# Shaping a nanobody against a DUF2795 protein

The target is a bacterial protein containing a DUF2795 domain, and the chain used here may be only one domain of it.

Target sequence: MILLHSQPTLTDLEALAAKVPTFPFSVKQLINLAREEHFPEEVINFYKAFPKDEVFEDIEDLIARTEQVEIMQHDETGQPENFLDAFDED

The site of interest is mostly helical, with some adjoining loops, and it mixes nonpolar, polar and charged side chains. The binder is a nanobody, a single antibody domain whose framework carries the loops CDR1, CDR2 and CDR3.

Starting nanobody: QVQLQESGGGLVQPGGSLRLSCAASGRTDNILYMSWFRQAPGKEREFVAVAELIFGRTFYADSVQGRFTVSRDDAKNTVYLQMNSLKPEDTAVYYCAILQLLRGGRLKSYWGQGTQVTVSS

A model of the two together, with the target as the first chain:
């Protein structure tokens, strides 16, 4: 229920990333920024899934982790088959 | 550079329980998945269970669903596999593995050396 109808677009996630003023920047700071900038609740909920003390070291780190996690969220099978290939299949 | 150390394997009777541990050390930031695999003699390595460290979802192979539980220590460096209602067919070397997110979105896997679990009367 929490994630079913509230998945963010990658466009919204990247727009939030573009507003980060300095790094390192924590997940808690990012959630606060998203609220202050009036981002959709699904963007906020996306980052609530990260550990609260997690920090992003630079813009590349934030974008890469956002994109990979967004891909994981959209895996419709929920089955390990696709990510099993990533467990060092080459 | 991540090192994984499994522990907790051993000999147990059918119907028994065993708890495996996997301690991660080194550069442990940006780990997305921690997973357990197993390999019985003469068989291919197979998936057992996985924990998503970001979304908290867990997935299990059908053969262990309802009997095995994967969990994580709050300190974030150790993952556990609780194995209940063990059967002889669970006998295998159990491997811990992780996927770590690198810059540019690439994933890097790291594997432990394995711990033997034997379920026998």

All structures and binding outcomes here are computed, and none comes from an assay. Each candidate is compared with the parent, the best design up to that point. Numbering is sequential along each chain and follows no antibody scheme. Residues belong to the nanobody unless marked as the target's.

## The three loops

The first candidate carries A97M in CDR3. The starting design cannot be placed reliably on the target, so the partners of A97 are unknown. Predicted affinity falls, and alanine stays. The candidate's placement is also uncertain, leaving no structural explanation.

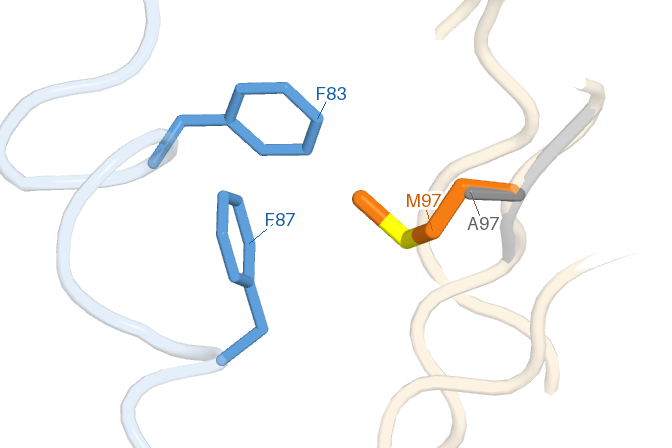
A97M near target F83 and F87, with the old binder overlaid on the new pose; in close-ups the old side chain is gray, the new one orange and target residues blue. Here and below, any dashes link polar atoms that lie close in one sampled model; some don't hold up in repeat predictions, and the text doesn't count them.

The next combines I54V in CDR2 with I98V and L101F in CDR3, again at positions without known partners. Computed binding goes down, and the set is dropped. No dependable pose emerges, and the loss cannot be assigned to any one replacement.

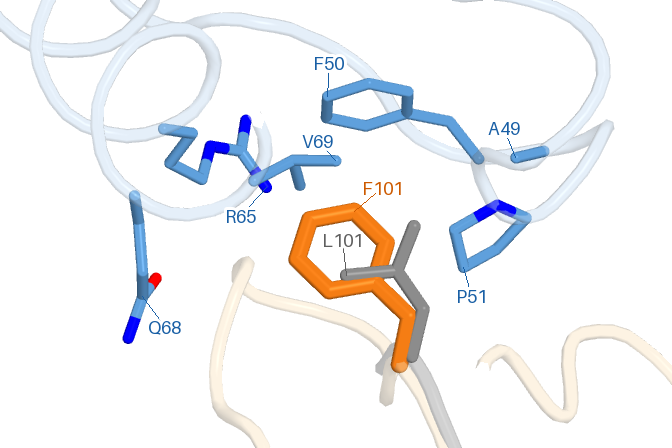
L101F among target A49, F50, P51, R65, Q68 and V69, with the old binder overlaid on the new pose.

N30L exchanges a polar CDR1 residue, its contacts likewise unknown, for a nonpolar one of similar size. Predicted affinity rises, and this candidate becomes the parent. The nanobody now has a defined pose, with L30 against target F50 and R65. Leucine probably suits the aromatic ring and the arginine's hydrocarbon stem better than an amide does.

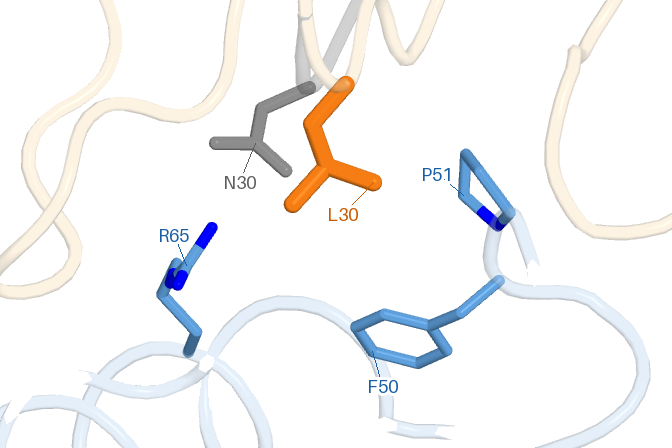
N30L beside target F50, P51 and R65, with the old binder overlaid on the new pose.

## Along the target's C-terminal stretch

S109K replaces a CDR3 serine that rests on target F87 and hydrogen-bonds to its backbone. Computed binding is about the same, so the parent stands. Lysine keeps both interactions and adds a hydrogen bond to the backbone of target E89, while S35 loses touch with target F87. The gain and loss may offset each other.

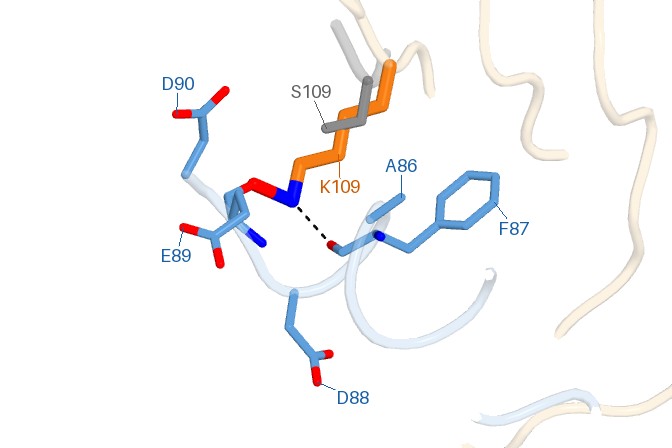
S109K alongside target A86 through D90.

In CDR2, F59P removes a ring that lies against target G78. Predicted affinity hardly moves, and F59 is retained. Proline meets target F83 instead, apparently trading one contact for another of similar worth.

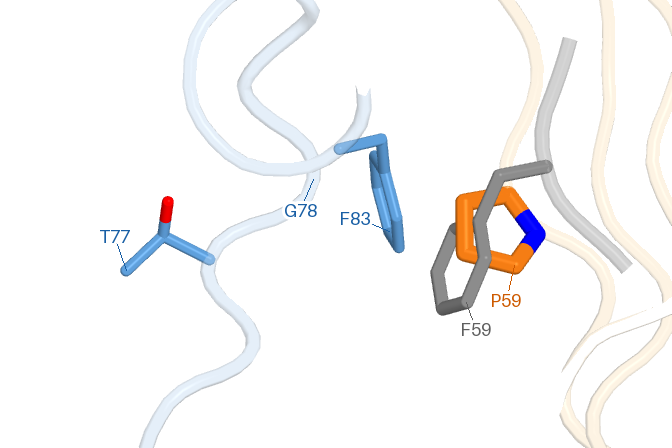
F59P with target T77, G78 and F83.

## Around target V69 and Q73

D29S, F55Y and L101V arrive together. In the parent, D29 sits near the like-charged target E54, F55 contacts target V69 and Q73, and L101 lies against target R65 and Q68. Computed binding goes up, and all three are carried forward.

S29 only grazes target P51 and E54, Y55 meets target Q7 and Q73, and V101 adds target V69 to the leucine's partners. Elsewhere, L32 reaches target Q73 and L53 reaches target A49, while L30 leaves target R65 and S109 loses its hydrogen bond. Relief of charge repulsion at position 29 is a plausible contributor, but no candidate isolates it.

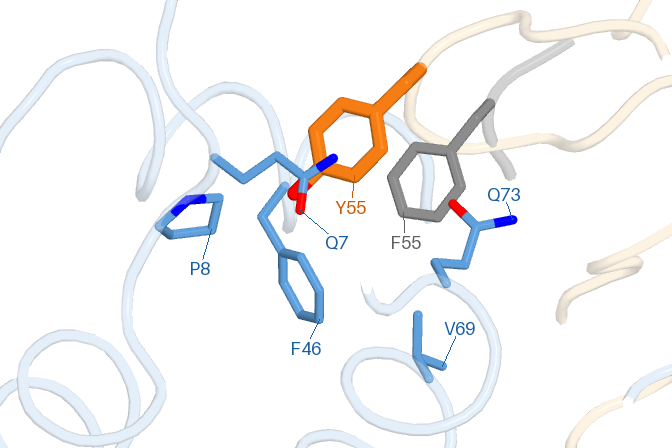
F55Y among target Q7, P8, F46, V69 and Q73.

I54V, now on its own, shortens a side chain that touches target V69 and Q73. Predicted affinity rises, giving a new parent. Valine contacts target F46, A49 and Q73, and the backbones of both V54 and L32 hydrogen-bond to that glutamine. L32 also gains target V69, and R103 gains target D61. The smaller side chain may let the loops settle closer. The same replacement was part of an unfavorable set on an earlier parent, which shows how little a group's outcome says about each member.

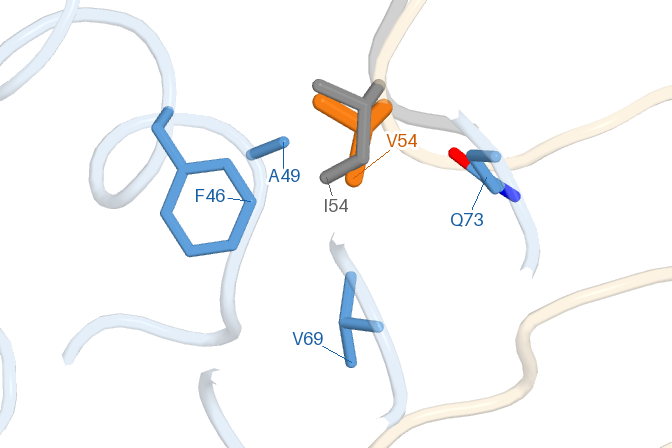
I54V with target F46, A49, V69 and Q73.

## Beside target F87 and F50

S109K is tried on this parent, where serine once more touches target F87 and bonds to its backbone. Computed binding stays level, and serine remains. Lysine keeps the packing without the hydrogen bond, while Y33, S35 and F37 shift their contacts. That bond seems to contribute little on balance.

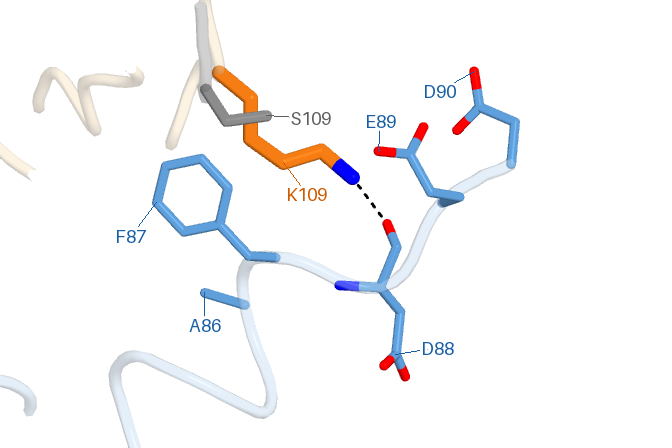
S109K near target A86, F87, D88, E89 and D90.

L30F enlarges the CDR1 residue that rests on target F50. Predicted affinity falls, so leucine is kept. The ring reaches target F50, P51 and V69, but L32 loses target V69 and its bond to target Q73, and V54 loses target F46. The extra bulk appears to win contacts at its neighbors' expense.

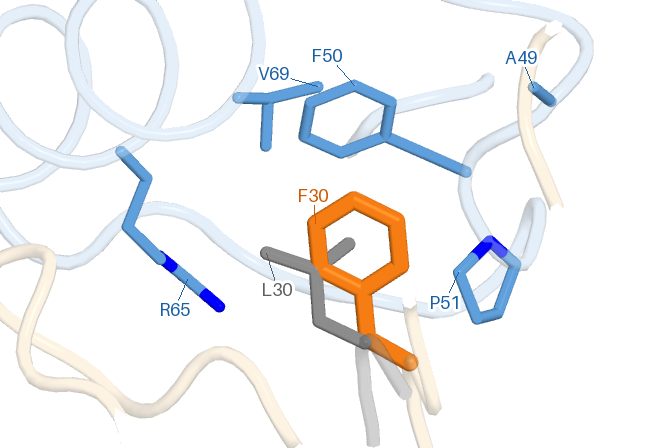
L30F among target A49, F50, P51, R65 and V69.

## From target Q68 to F87

Y55I replaces a CDR2 tyrosine that contacts target Q7 and Q73 and hydrogen-bonds to target E70. Computed binding goes down, and the candidate is set aside. Isoleucine keeps both packing partners and bonds to target Q73 through its backbone, but it has no hydroxyl for target E70. L32, V54 and S109 also lose hydrogen bonds. These losses probably outweigh the new packing by L30 and S35.

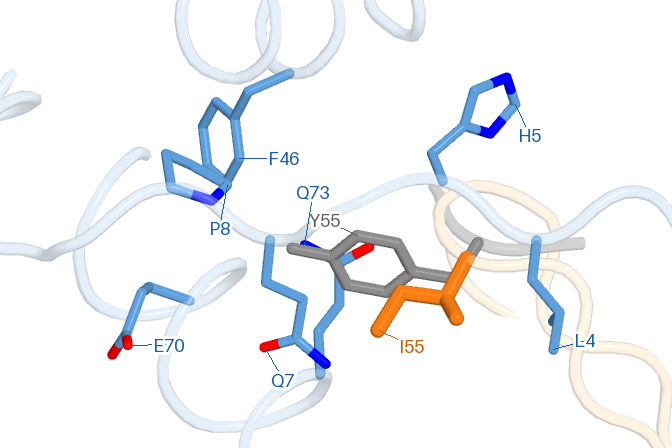
Y55I with target residues including Q7, F46, E70 and Q73.

G105D puts an acidic side chain on a CDR3 glycine whose backbone hydrogen-bonds to target Q68. The result is a fall in predicted affinity, and glycine stays. Aspartate finds no lasting partner. The loop may need glycine's conformational freedom, or the acidic target may disfavor more negative charge.

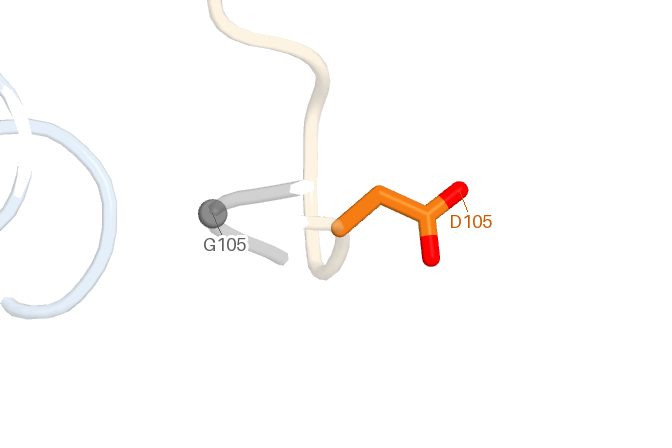
G105D with the old binder overlaid on the new pose and no target residue near enough to draw.

F59L substitutes an aliphatic side chain for the ring beside target G78. Computed binding is essentially unchanged, and the parent is kept. Leucine touches target P80, while L32 and V54 lose their backbone bonds to target Q73 and L32 leaves target V69. Since those bonds can go at little apparent cost, their loss alone is unlikely to explain the earlier declines.

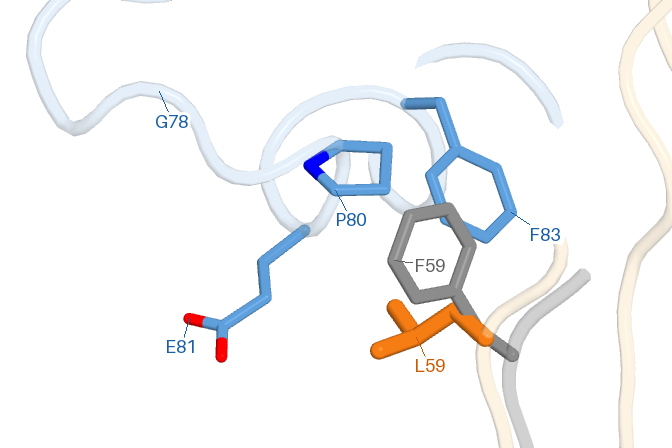
F59L near target G78, P80, E81 and F83.

Another candidate joins F59Q to the CDR3 replacements L99F and L107W. In the parent, F59 touches target G78, L99 lies on target A86 and F87, and L107 on target Q68 and M72. Predicted affinity falls, and none is adopted.

Q59 meets target Q79 and F99 adds target M72, but W107 only brushes target Q68 and E89. The hydrogen bonds from G105 and S109 disappear. The larger rings may displace CDR3, although the three effects cannot be separated.

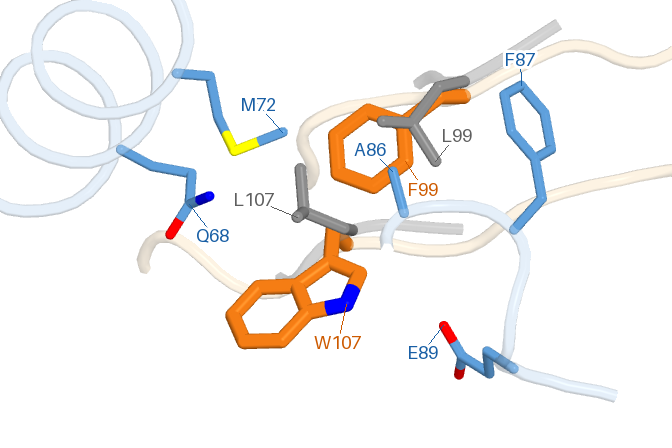
L99F and L107W with target Q68, M72, A86, F87 and E89.

## The CDR2 and CDR3 surfaces

L53K places a positive charge where leucine makes only glancing contact with target A49 and Q73. Computed binding goes up, and K53 enters the parent. Lysine rests against target A49, as L30 now does. S35 gains target F87, and E52 forms a hydrogen bond to target Q73. Meanwhile L32 gives up target V69 and its bond to target Q73, and V54 leaves target F46. The target's net negative charge may favor lysine, but K53 forms no salt bridge, so the cause is uncertain.

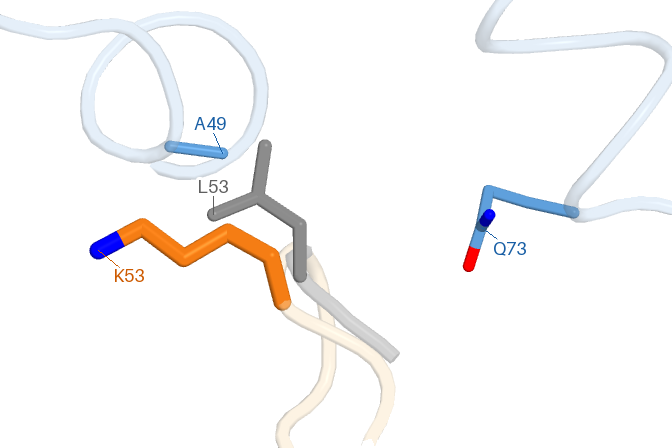
L53K beside target A49 and Q73.

V54R, R103F and G104T alter both loops. V54 contacts target A49 and Q73, R103 lies against target E57 and D61, and the G104 backbone bonds to target D61. Predicted affinity falls sharply, and the parent stands. The candidate has no reliable pose from which to read contacts. Crowding at position 54, removal of a positive charge beside acidic residues, and restriction of the backbone at position 104 are all possible causes.

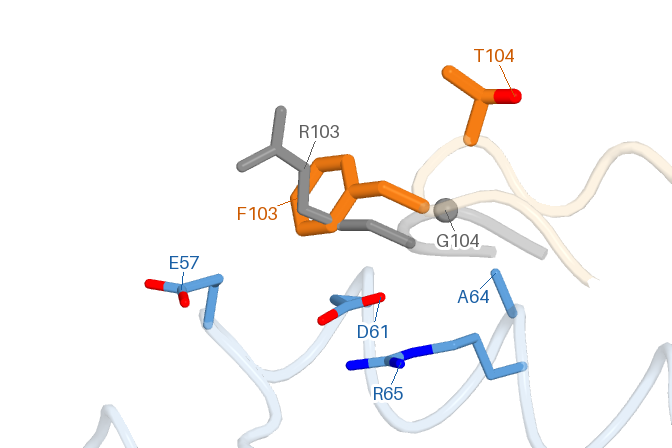
R103F and G104T near target E57, D61, A64 and R65, with the candidate overlaid on the parent's pose.

E52S, F59Y and S109F are also tried as a set. E52 in CDR2 packs against and hydrogen-bonds to target Q73, F59 skims target G78, and S109 touches target F87. Computed binding goes down, so the set is discarded. S52 keeps the bond but loses the packing, Y59 grazes target T77 and G78, and F109 spreads over target A86, F87 and E89. Reduced contact at position 52 or a bulky ring beside the target's acidic tail could be responsible, but neither is tested alone.

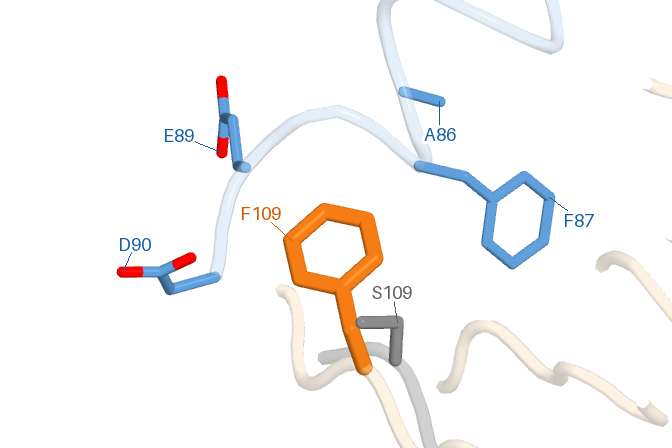
S109F with target A86, F87, E89 and D90.

## The whole interface

The best design carries D29S, N30L, L53K, I54V, F55Y and L101V. Its predicted affinity is far above that of the start, and its interface is modelled with confidence.

Final nanobody: QVQLQESGGGLVQPGGSLRLSCAASGRTSLILYMSWFRQAPGKEREFVAVAEKVYGRTFYADSVQGRFTVSRDDAKNTVYLQMNSLKPEDTAVYYCAILQVLRGGRLKSYWGQGTQVTVSS

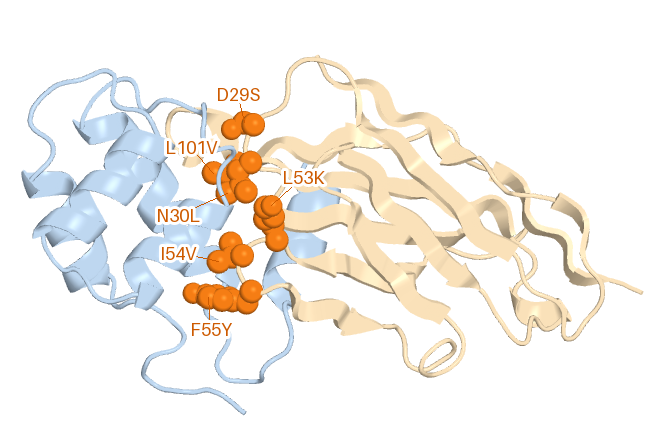
The final complex, with the target pale blue, the nanobody pale orange and side chains that differ from the start as orange spheres.

The predictions favor a binder that covers the nonpolar patch at target F83, L84, A86 and F87. Y33, V50, A97 and L99 do this together with framework residues F37, F47 and W111. Nearby, R45 and K108 form salt bridges with target D88 and D90, respectively, while Y33, E52 and R57 hydrogen-bond to target Q73. Most of these roles are read from the model and are not tested by single replacements.

Near target A49 and F50, the predictions favor modest aliphatic side chains, leucine at position 30 and valine at 54, accompanied by lysine at 53. Tyrosine is preferred to isoleucine at 55, and glycine to aspartate at 105. Support is less direct for serine at 29, which ends up hydrogen-bonded to target E54, and for V101, R103, G104 and L107, since these vary only in groups.

Single replacements at positions 59 and 109 make little difference to computed binding. The predictions argue against extra bulk at positions 30 and 54 and, more tentatively, against large rings in CDR3, loss of its glycines, and negative charge facing the target's acidic residues.